A binder for this site on bacterial adenylate kinase faces a mixed chemical problem. Greasy side chains lie beside exposed backbone and charged groups, arginines especially, so covering the nonpolar surface risks cutting polar neighbours off from water. All structures and outcomes here are computational predictions, and none comes from an assay.

Target sequence: MRIVLLGPPGAGKGTQAQILSKDLNTPHISTGDMLREALKAATPLGLKAKKYMEKGALVPDKVVIALVSERLSKPDAMKGFILDGFPRTPEQAASLDQSLEKLCMPLDLVLYLKASLEVVIRRLSGRRVCSQCGKNYHLTNFKPTVDGICDNCGGKLFQRPDDKEETIENRLKVYERQTAPLIEYYKNKKSLYEVSGDKEAKLLNLDLMDLFKKKGLLSLRYERN

Starting minibinder, 85 residues: GRAARIAELLFEYIIVLFFEPDDDEEIDELMRELLELLDQLFDPEEGERYKNIVLEAPYSDDGGQGEIARLWAIVEKKEKEAERE

The two are predicted to dock like this:
Amino acid sequence: MRIVLLGPPGAGKGTQAQILSKDLNTPHISTGDMLREALKAATPLGLKAKKYMEKGALVPDKVVIALVSERLSKPDAMKGFILDGFPRTPEQAASLDQSLEKLCMPLDLVLYLKASLEVVIRRLSGRRVCSQCGKNYHLTNFKPTVDGICDNCGGKLFQRPDDKEETIENRLKVYERQTAPLIEYYKNKKSLYEVSGDKEAKLLNLDLMDLFKKKGLLSLRYERN
Amino acid sequence: GRAARIAELLFEYIIVLFFEPDDDEEIDELMRELLELLDQLFDPEEGERYKNIVLEAPYSDDGGQGEIARLWAIVEKKEKEAERE
């Protein structure tokens, strides 16, 4: 099964990618991982991308698409994949579809994990990071012993600027506005499925497995579980 | 601590900021390691400045890759000077 994952920060995309990769026995492939592998192998595409990155410049879409095509042509992706972090624009999506068509590997579906503002605020606004040692806390789920003080080193806890409640609504609006053309592209292709990211990860996974079963995408082996 | 490990982490941070900017867990892990190690390579004033660069990179207008790439170049130069000695 061949899937693209989309979703804003706080939607639980990373957690679902890990669960789905295990459930479907398919590789979770991020654009970062594709680059790391190309650099380790010193491929021409990896080295080309590295030149842009050393300057802090954006890697051109043609280079990113070529990296994606190179990765998806490997044997472990032939039976399926869960693609994350690409595409991000309709132009990238169209180019991906062309590459996948040439490989005879069309997408089965695009999952868009939506999250309500209330859930995104709850998940993001409670995050804290120690400014000295980088330890992570959450004011509800994993509190420090003393408010504002790191248990590990005694350093001051820092809230990410974009995790403040007054900015989270704008972050979600910006994400949705920037992603809307990509969502429309996949809706017109009739491959987009919107699901709620508000649910606990296990409950959301059950909904996804039911969706896949109804679409006839599950193997007989997996259905026995 | 050493310049080579910090340079490796900084380049990984550039990859994450460019390709995986929504991967909060990976960003937080890289921040944690870099914050711990930067004090080992630089004096307190430089170390604090560079830690602020690492902390602010995900939230800058250009996505932070430029600032991290400049810091990476500084650390790479320091590593190569140590190798020649």
């Amino acid at each position: 099964m061949r899937i693209v994952l989309l979703g804003p920060p706080g939607a639980g995309k990373g957690t679902q990618a890990q669960i789905l990769s295990k459930d479907l026995n398919t590789p979770h492939i991020s654009t970062g991982d594709m680059l790391r592998e190309a650099l380790k192998a010193a491929t021409p595409l990896g080295l080309k991308a590295k030149k842009y990155m050393e300057k802090g410049a954006l890697v051109p879409d043609k280079v990113v698409i070529a990296l994606v095509s190179e990765r998806l042509s490997k044997p472990d992706a032939m039976k399926g994949f869960i693609l994350d972090g690409f595409p991000r624009t309709p132009e990238q999506a169209a180019s991906l579809d062309q590459s996948l068509e040439k490989l005879c590997m069309p997408l089965d579906l695009v999952l868009y994990l939506k999250a309500s503002l209330e859930v995104v605020i709850r998940r993001l606004s409670g995050r804290r990071v120690c400014s000295q040692c980088g330890k992570n806390y959450h004011l509800t789920n994993f509190k420090p012993t003393v408010d504002g003080i790191c248990d590990n080193c005694g350093g001051k806890l820092f809230q990410r600027p974009d995790d403040k409640e007054e900015t989270i609504e704008n972050r979600l609006k910006v994400y949705e506005r920037q992603t809307a053309p990509l969502i429309e592209y996949y809706k017109n292709k009739k491959s987009l499925y919107e699901v709620s990211g508000d649910k606990e990860a296990k409950l959301l996974n059950l909904d996804l497995m039911d969706l896949f079963k109804k679409k006839g995408l599950l193997s007989l082996r997996y259905e026995r579980n | 601590g050493r310049a080579a490990r910090i340079a490796e982490l900084l380049f990984e941070y550039i990859i994450v900021l460019f390709f995986e900017p929504d991967d909060d867990e990976e960003i937080d892990e890289l921040m944690r390691e870099l914050l711990e190690l930067l004090d080992q390579l630089f004096d307190p004033e430089e170390g604090e400045r560079y830690k602020n660069i690492v902390l602010e990179a995900p939230y800058s207008d250009d996505g932070g890759q430029g600032e991290i790439a400049r810091l990476w170049a500084i650390v790479e130069k320091k590593e190569k000077e140590a190798e020649r000695e």

Each step mutated the best design so far and was compared with it. Mutated residues are always the binder's, and the residues they touch are the target's.

## Step 1: I15->S/Y59->W

I15, in the binder's first helix, lay against target G32, L35, R36 and M53, while Y59, in the third, met P161 and D162. The variant underperformed by a wide margin in silico and was dropped. It could not be placed reliably. Serine probably left a hydrophobic patch uncovered, although the bulkier tryptophan may share the blame.

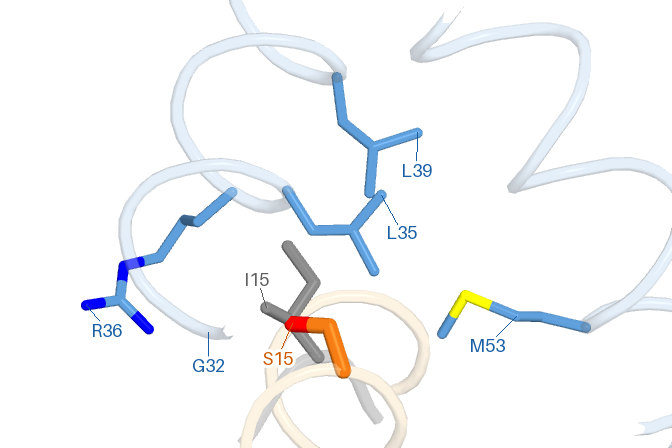
I15->S is shown near target G32, L35, R36 and M53, with the old side chain gray, the new one orange and target residues blue. Only one of the repeated predictions is pictured each time, with dashes for its possible hydrogen bonds; the discussion ignores those that don't recur across predictions.

## Step 2: E20->F/D22->S

Both positions lie in the loop after the first helix. E20 hydrogen-bonded to target S30 and the G32 backbone and formed a salt bridge with R36, while D22 grazed P9 and Y175. In silico, the pair badly underperformed and was discarded. No dependable binding mode emerged. Phenylalanine cannot replace those polar bonds, a plausible cause, though D22 changed too.

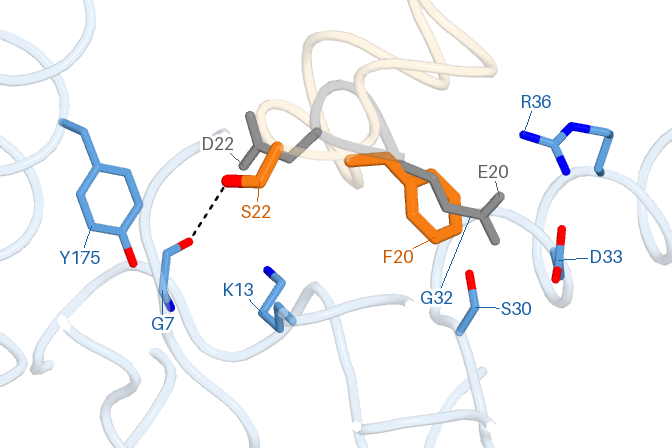
E20->F/D22->S is shown with target S30, G32, R36 and Y175.

## Step 3: D22->Q/D28->R/K51->I

D22 brushed target P9 and Y175, second-helix D28 brushed V129 and R160, and third-helix K51 had no lasting partner. This set was rejected after severely underperforming in silico. Its placement was uncertain, but removing acids and adding an arginine near target R160 may have spoiled the charge match.

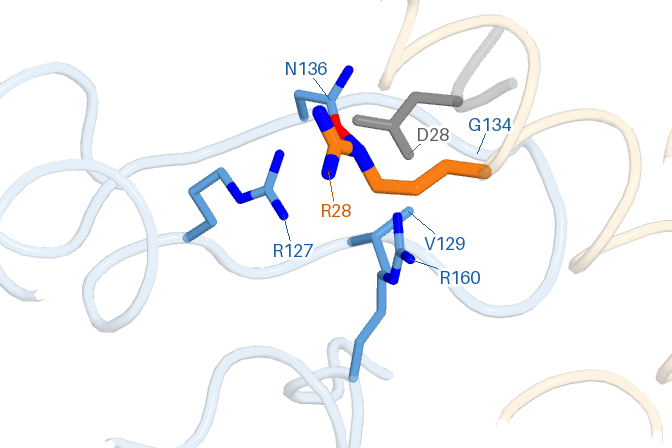
D28->R is shown near target R127, V129 and R160.

## Step 4: D28->P/L55->F

D28 only skimmed target V129 and R160, and third-helix L55 made no regular contact. The variant held level in silico, so the starting design stayed. P28 rested against R160 and F55 reached P161. These contacts brought no net benefit, perhaps because proline also strains a helix. The acid at position 28 appeared dispensable here.

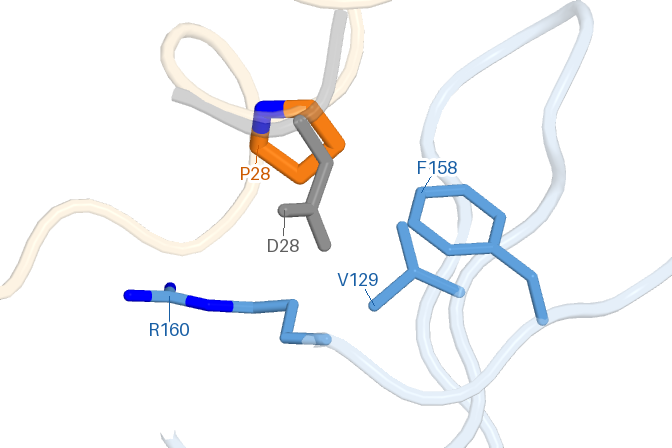
D28->P is shown near target V129, F158 and R160, with the old binder laid onto the new pose.

## Step 5: F11->Q/W72->R

First-helix F11 nestled against target L39, K50 and M53, and fourth-helix W72 leaned on E54. Heavy underperformance in silico ruled the pair out. The model found no convincing arrangement. Both mutations exchanged broad aromatic surfaces for flexible polar ones, so lost packing was a likely cost at either site.

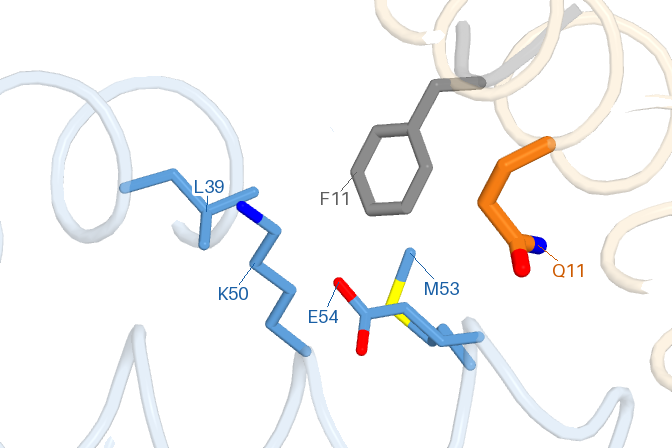
F11->Q is shown near target L39, K50 and M53, with the variant laid onto the earlier pose.

## Step 6: F18->D/L55->P

F18, late in the first helix, covered target L58 and V59, whereas L55 had no consistent partner. The variant greatly underperformed in silico and was set aside. Its position on the target was unresolved. A charge beside nonpolar residues could have been costly, but proline might equally have disrupted the binder's third helix.

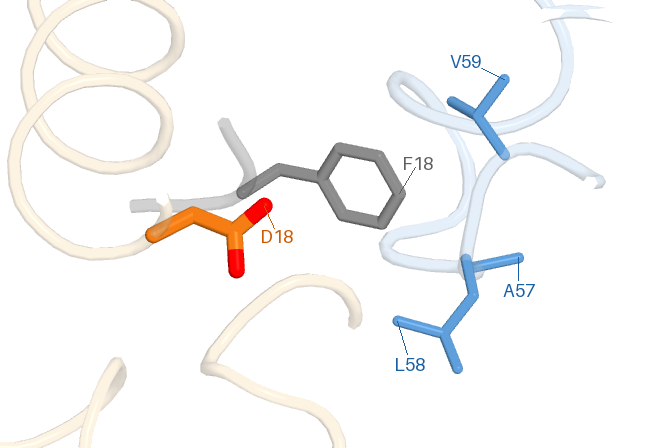
F18->D is shown near target A57, L58 and V59, with the variant laid onto the earlier pose.

## Step 7: D22->A/K51->R

D22 made glancing contact with target P9 and Y175, and K51 did not engage steadily. The pair underperformed in silico and was not kept. There was no trustworthy complex, and the old contacts explain little. Since lysine to arginine preserves charge, suspicion fell on the lost aspartate, which may have supported the loop or complemented nearby positive charge.

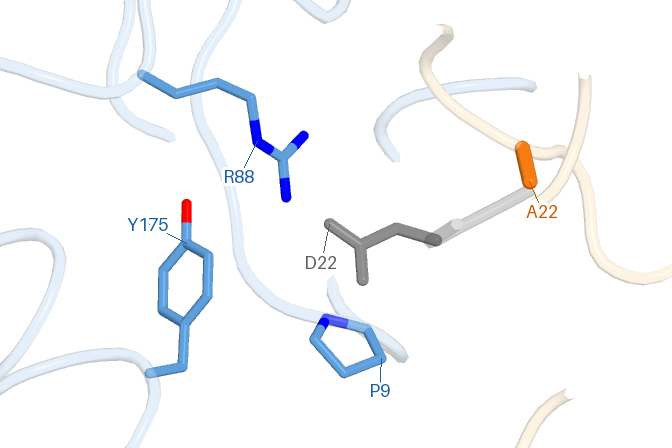
D22->A is shown near target P9, R88 and Y175, with the variant laid onto the earlier pose.

## Step 8: F11->T/I14->V/L35->P

F11 touched target L39, K50 and M53, and I14, a helical turn away, also met M53. Binder L35, in the second helix, had no stable target contact. In silico the trio underperformed, leaving the starting design in place. No well-defined complex resulted. Smaller side chains probably covered M53 less well, and proline may have damaged the fold.

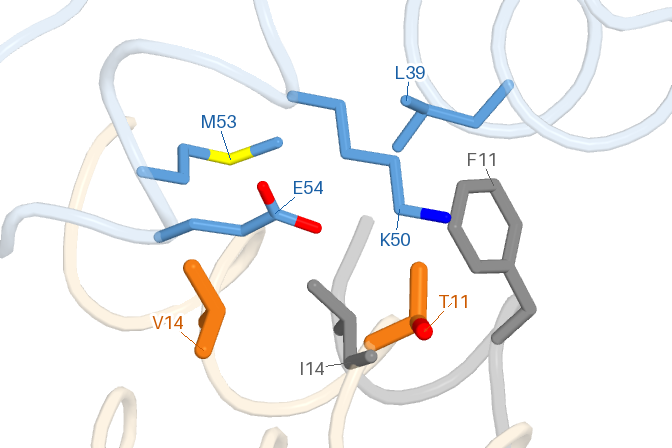
F11->T/I14->V is shown with target L39, K50 and M53.

## Step 9: F19->H/E36->R

F19, at the end of the first helix, sat among target T31, G32, L35, V59 and V64. Second-helix E36 lacked a steady partner. These mutations underperformed in silico and were abandoned. The variant could not be positioned with confidence. Histidine is probably too polar for this largely greasy pocket, though the charge reversal may also have mattered.

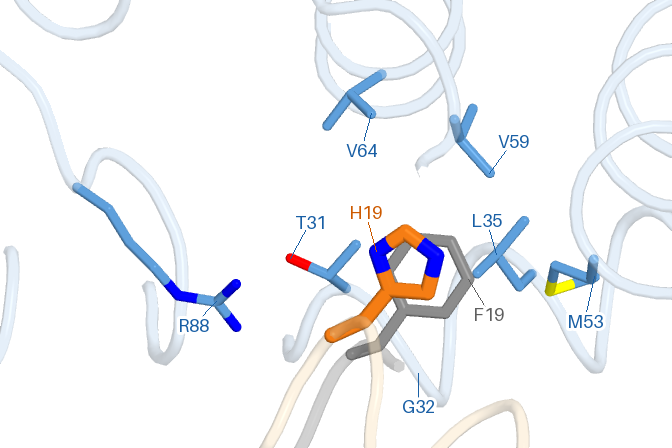
F19->H is shown among target T31, G32, L35, V59 and V64.

## Step 10: I14->M/Q65->R

I14 lay against target M53, and fourth-helix Q65 just reached G56 and L58. The variant outperformed the starting design in silico and became the best design so far. M14 still met M53, while R65 settled along G56 and L58. Arginine's longer reach offers a likely explanation, but neither mutation was tested alone.

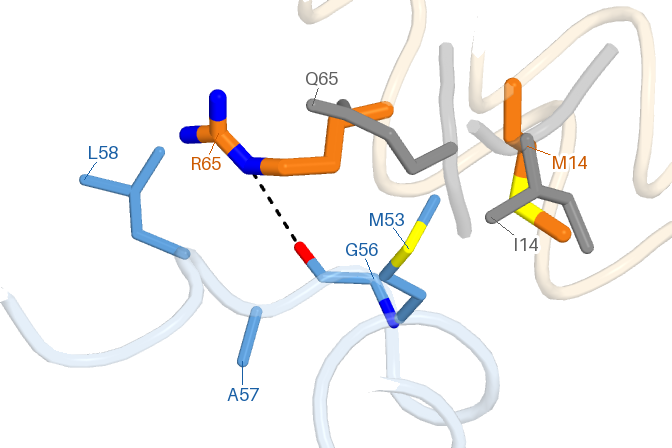
I14->M/Q65->R is shown with target M53, G56 and L58.

## Step 11: E12->D/A69->L

First-helix E12 lay along target R36 and formed a salt bridge with it. Fourth-helix A69 lightly touched the stretch from M53 to G56. The pair underperformed in silico, so neither was retained. D12 kept the salt bridge and L69 met E54, but binder R65 lost contact with L58. The larger leucine may have nudged the fourth helix away.

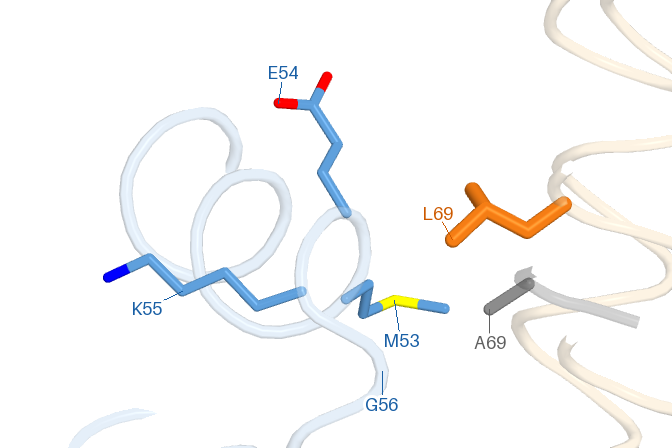
A69->L is shown beside target M53, E54, K55 and G56.

## Step 12: V16->T/F18->Q

First-helix V16 grazed target R36, and in this design F18 made a backbone hydrogen bond to R88. Outperforming the best design so far in silico, the pair was carried forward. T16 hydrogen-bonded to R36, and Q18 lay against L58 and V59. Threonine probably helped by adding a hydroxyl at little change in size. Position 18 evidently tolerated a neutral polar side chain, suggesting that step 6 involved more than a lost ring.

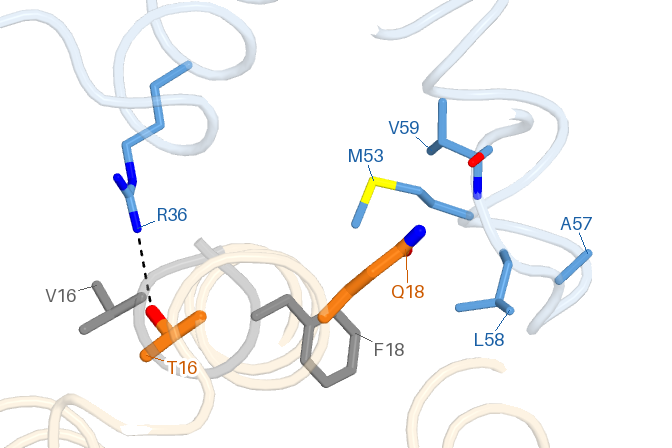
V16->T/F18->Q is shown with target R36, L58 and V59.

## Step 13: M14->W/M31->Y

M14 now only brushed target M53, and second-helix M31 had no persistent contact. The variant underperformed sharply in silico and was dropped. W14 reached Y52, M53, A57 and V59, Y31 met R160, and the binder shifted. Other contacts appeared, including a hydrogen bond from Q18 to the V59 backbone, but I15 lost R36 and M53, and T16 lost its bond to R36. The added bulk seemingly displaced more valuable interactions than it created.

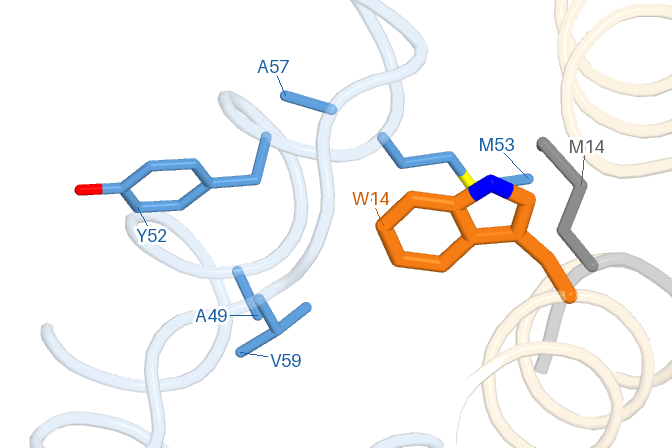
M14->W is shown near target Y52, M53, A57 and V59.

## Step 14: E26->R/E29->R

Neither of these second-helix glutamates touched the target consistently. In silico, the double charge reversal outperformed the best design so far and replaced it. R26 lay against target R36 despite their like charges, while R29 remained without a steady partner. The contacts leave the gain only partly explained, although nearby target D33 may have offset the repulsion.

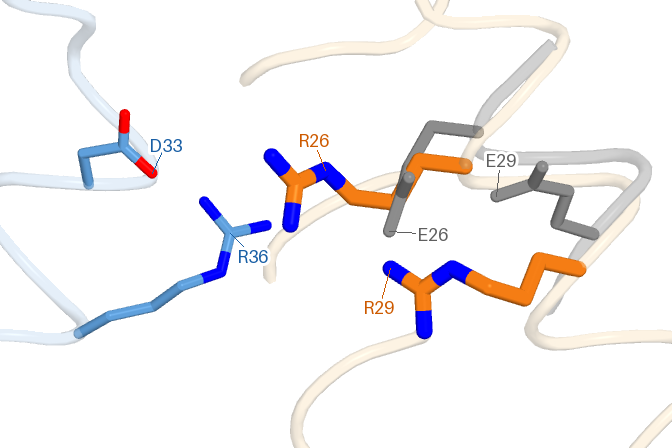
E26->R/E29->R is shown with target D33 and R36.

## Step 15: E20->D/L55->R/D61->E

E20 hydrogen-bonded to target S30, touched G32 and formed a salt bridge with R36, close to the like-charged D33. L55 and loop residue D61 had no regular partners. The set outperformed in silico and was adopted. D20 kept the S30 and R36 interactions and hydrogen-bonded to the G32 backbone, while binder F19 gained a backbone hydrogen bond to T31. R55 and E61 stayed unengaged. The shorter acid may have seated the loop better, though its effect was not isolated.

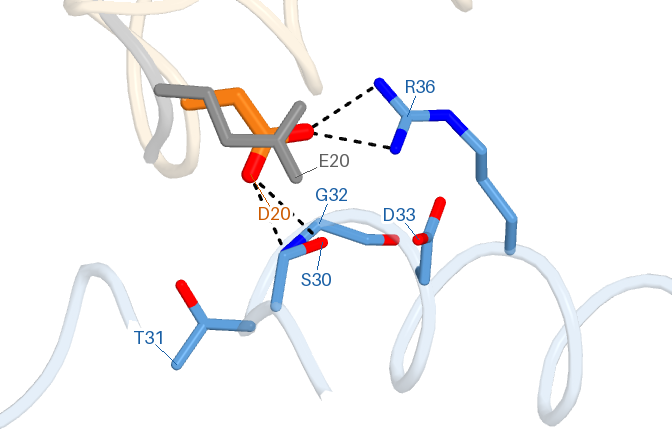
E20->D is shown with target S30, T31, G32, D33 and R36.

## What the target wants

The best design overall came from step 15 and retained the mutations of steps 10, 12 and 14. It far outperformed the start in silico, with a confidently predicted interface.

Final sequence: GRAARIAELLFEYMITLQFDPDDDERIDRLMRELLELLDQLFDPEEGERYKNIVREAPYSEDGGRGEIARLWAIVEKKEKEAERE

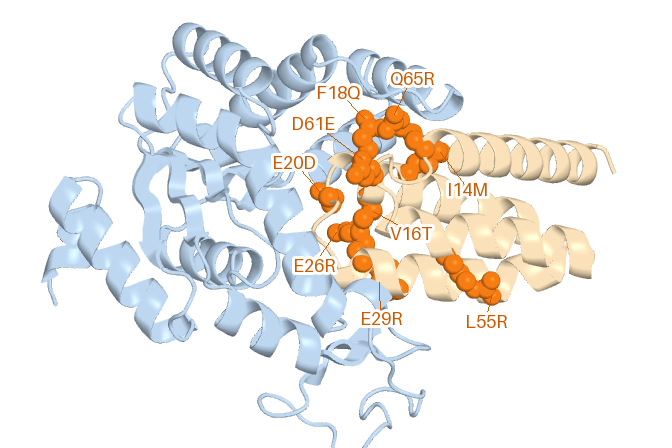
The final complex is shown with the target pale blue, the binder pale orange and side chains that differ from the start as orange spheres.

The predictions favor a hydrophobic face on the first helix, with binder F11, I15 and F19 covering target L35, L39, M53, V59 and V64. Beside it they favor polar partners: E12, T16 and a short acid at position 20 for target R36, and neutral Q18 for the V59 backbone.

Further along, acids suited the target's positive charges, with binder D22 pairing with K13, D24 with R127 and R160, and D28, apparently less important, with R160. Arginines fitted at position 26, bridging to target D33, and position 65, hydrogen-bonding to the G56 backbone. Binder R32 covered S131 and F158, while aromatic Y59 met P161 and D162, and W72 met E54.

The predictions argue against small or polar replacements at positions 11, 15 and 19, removing the acids at 20 and 22, and added bulk around 14, 31 and 69. Helical prolines never brought a gain. Because mutations always came in groups, each preference remains an inference.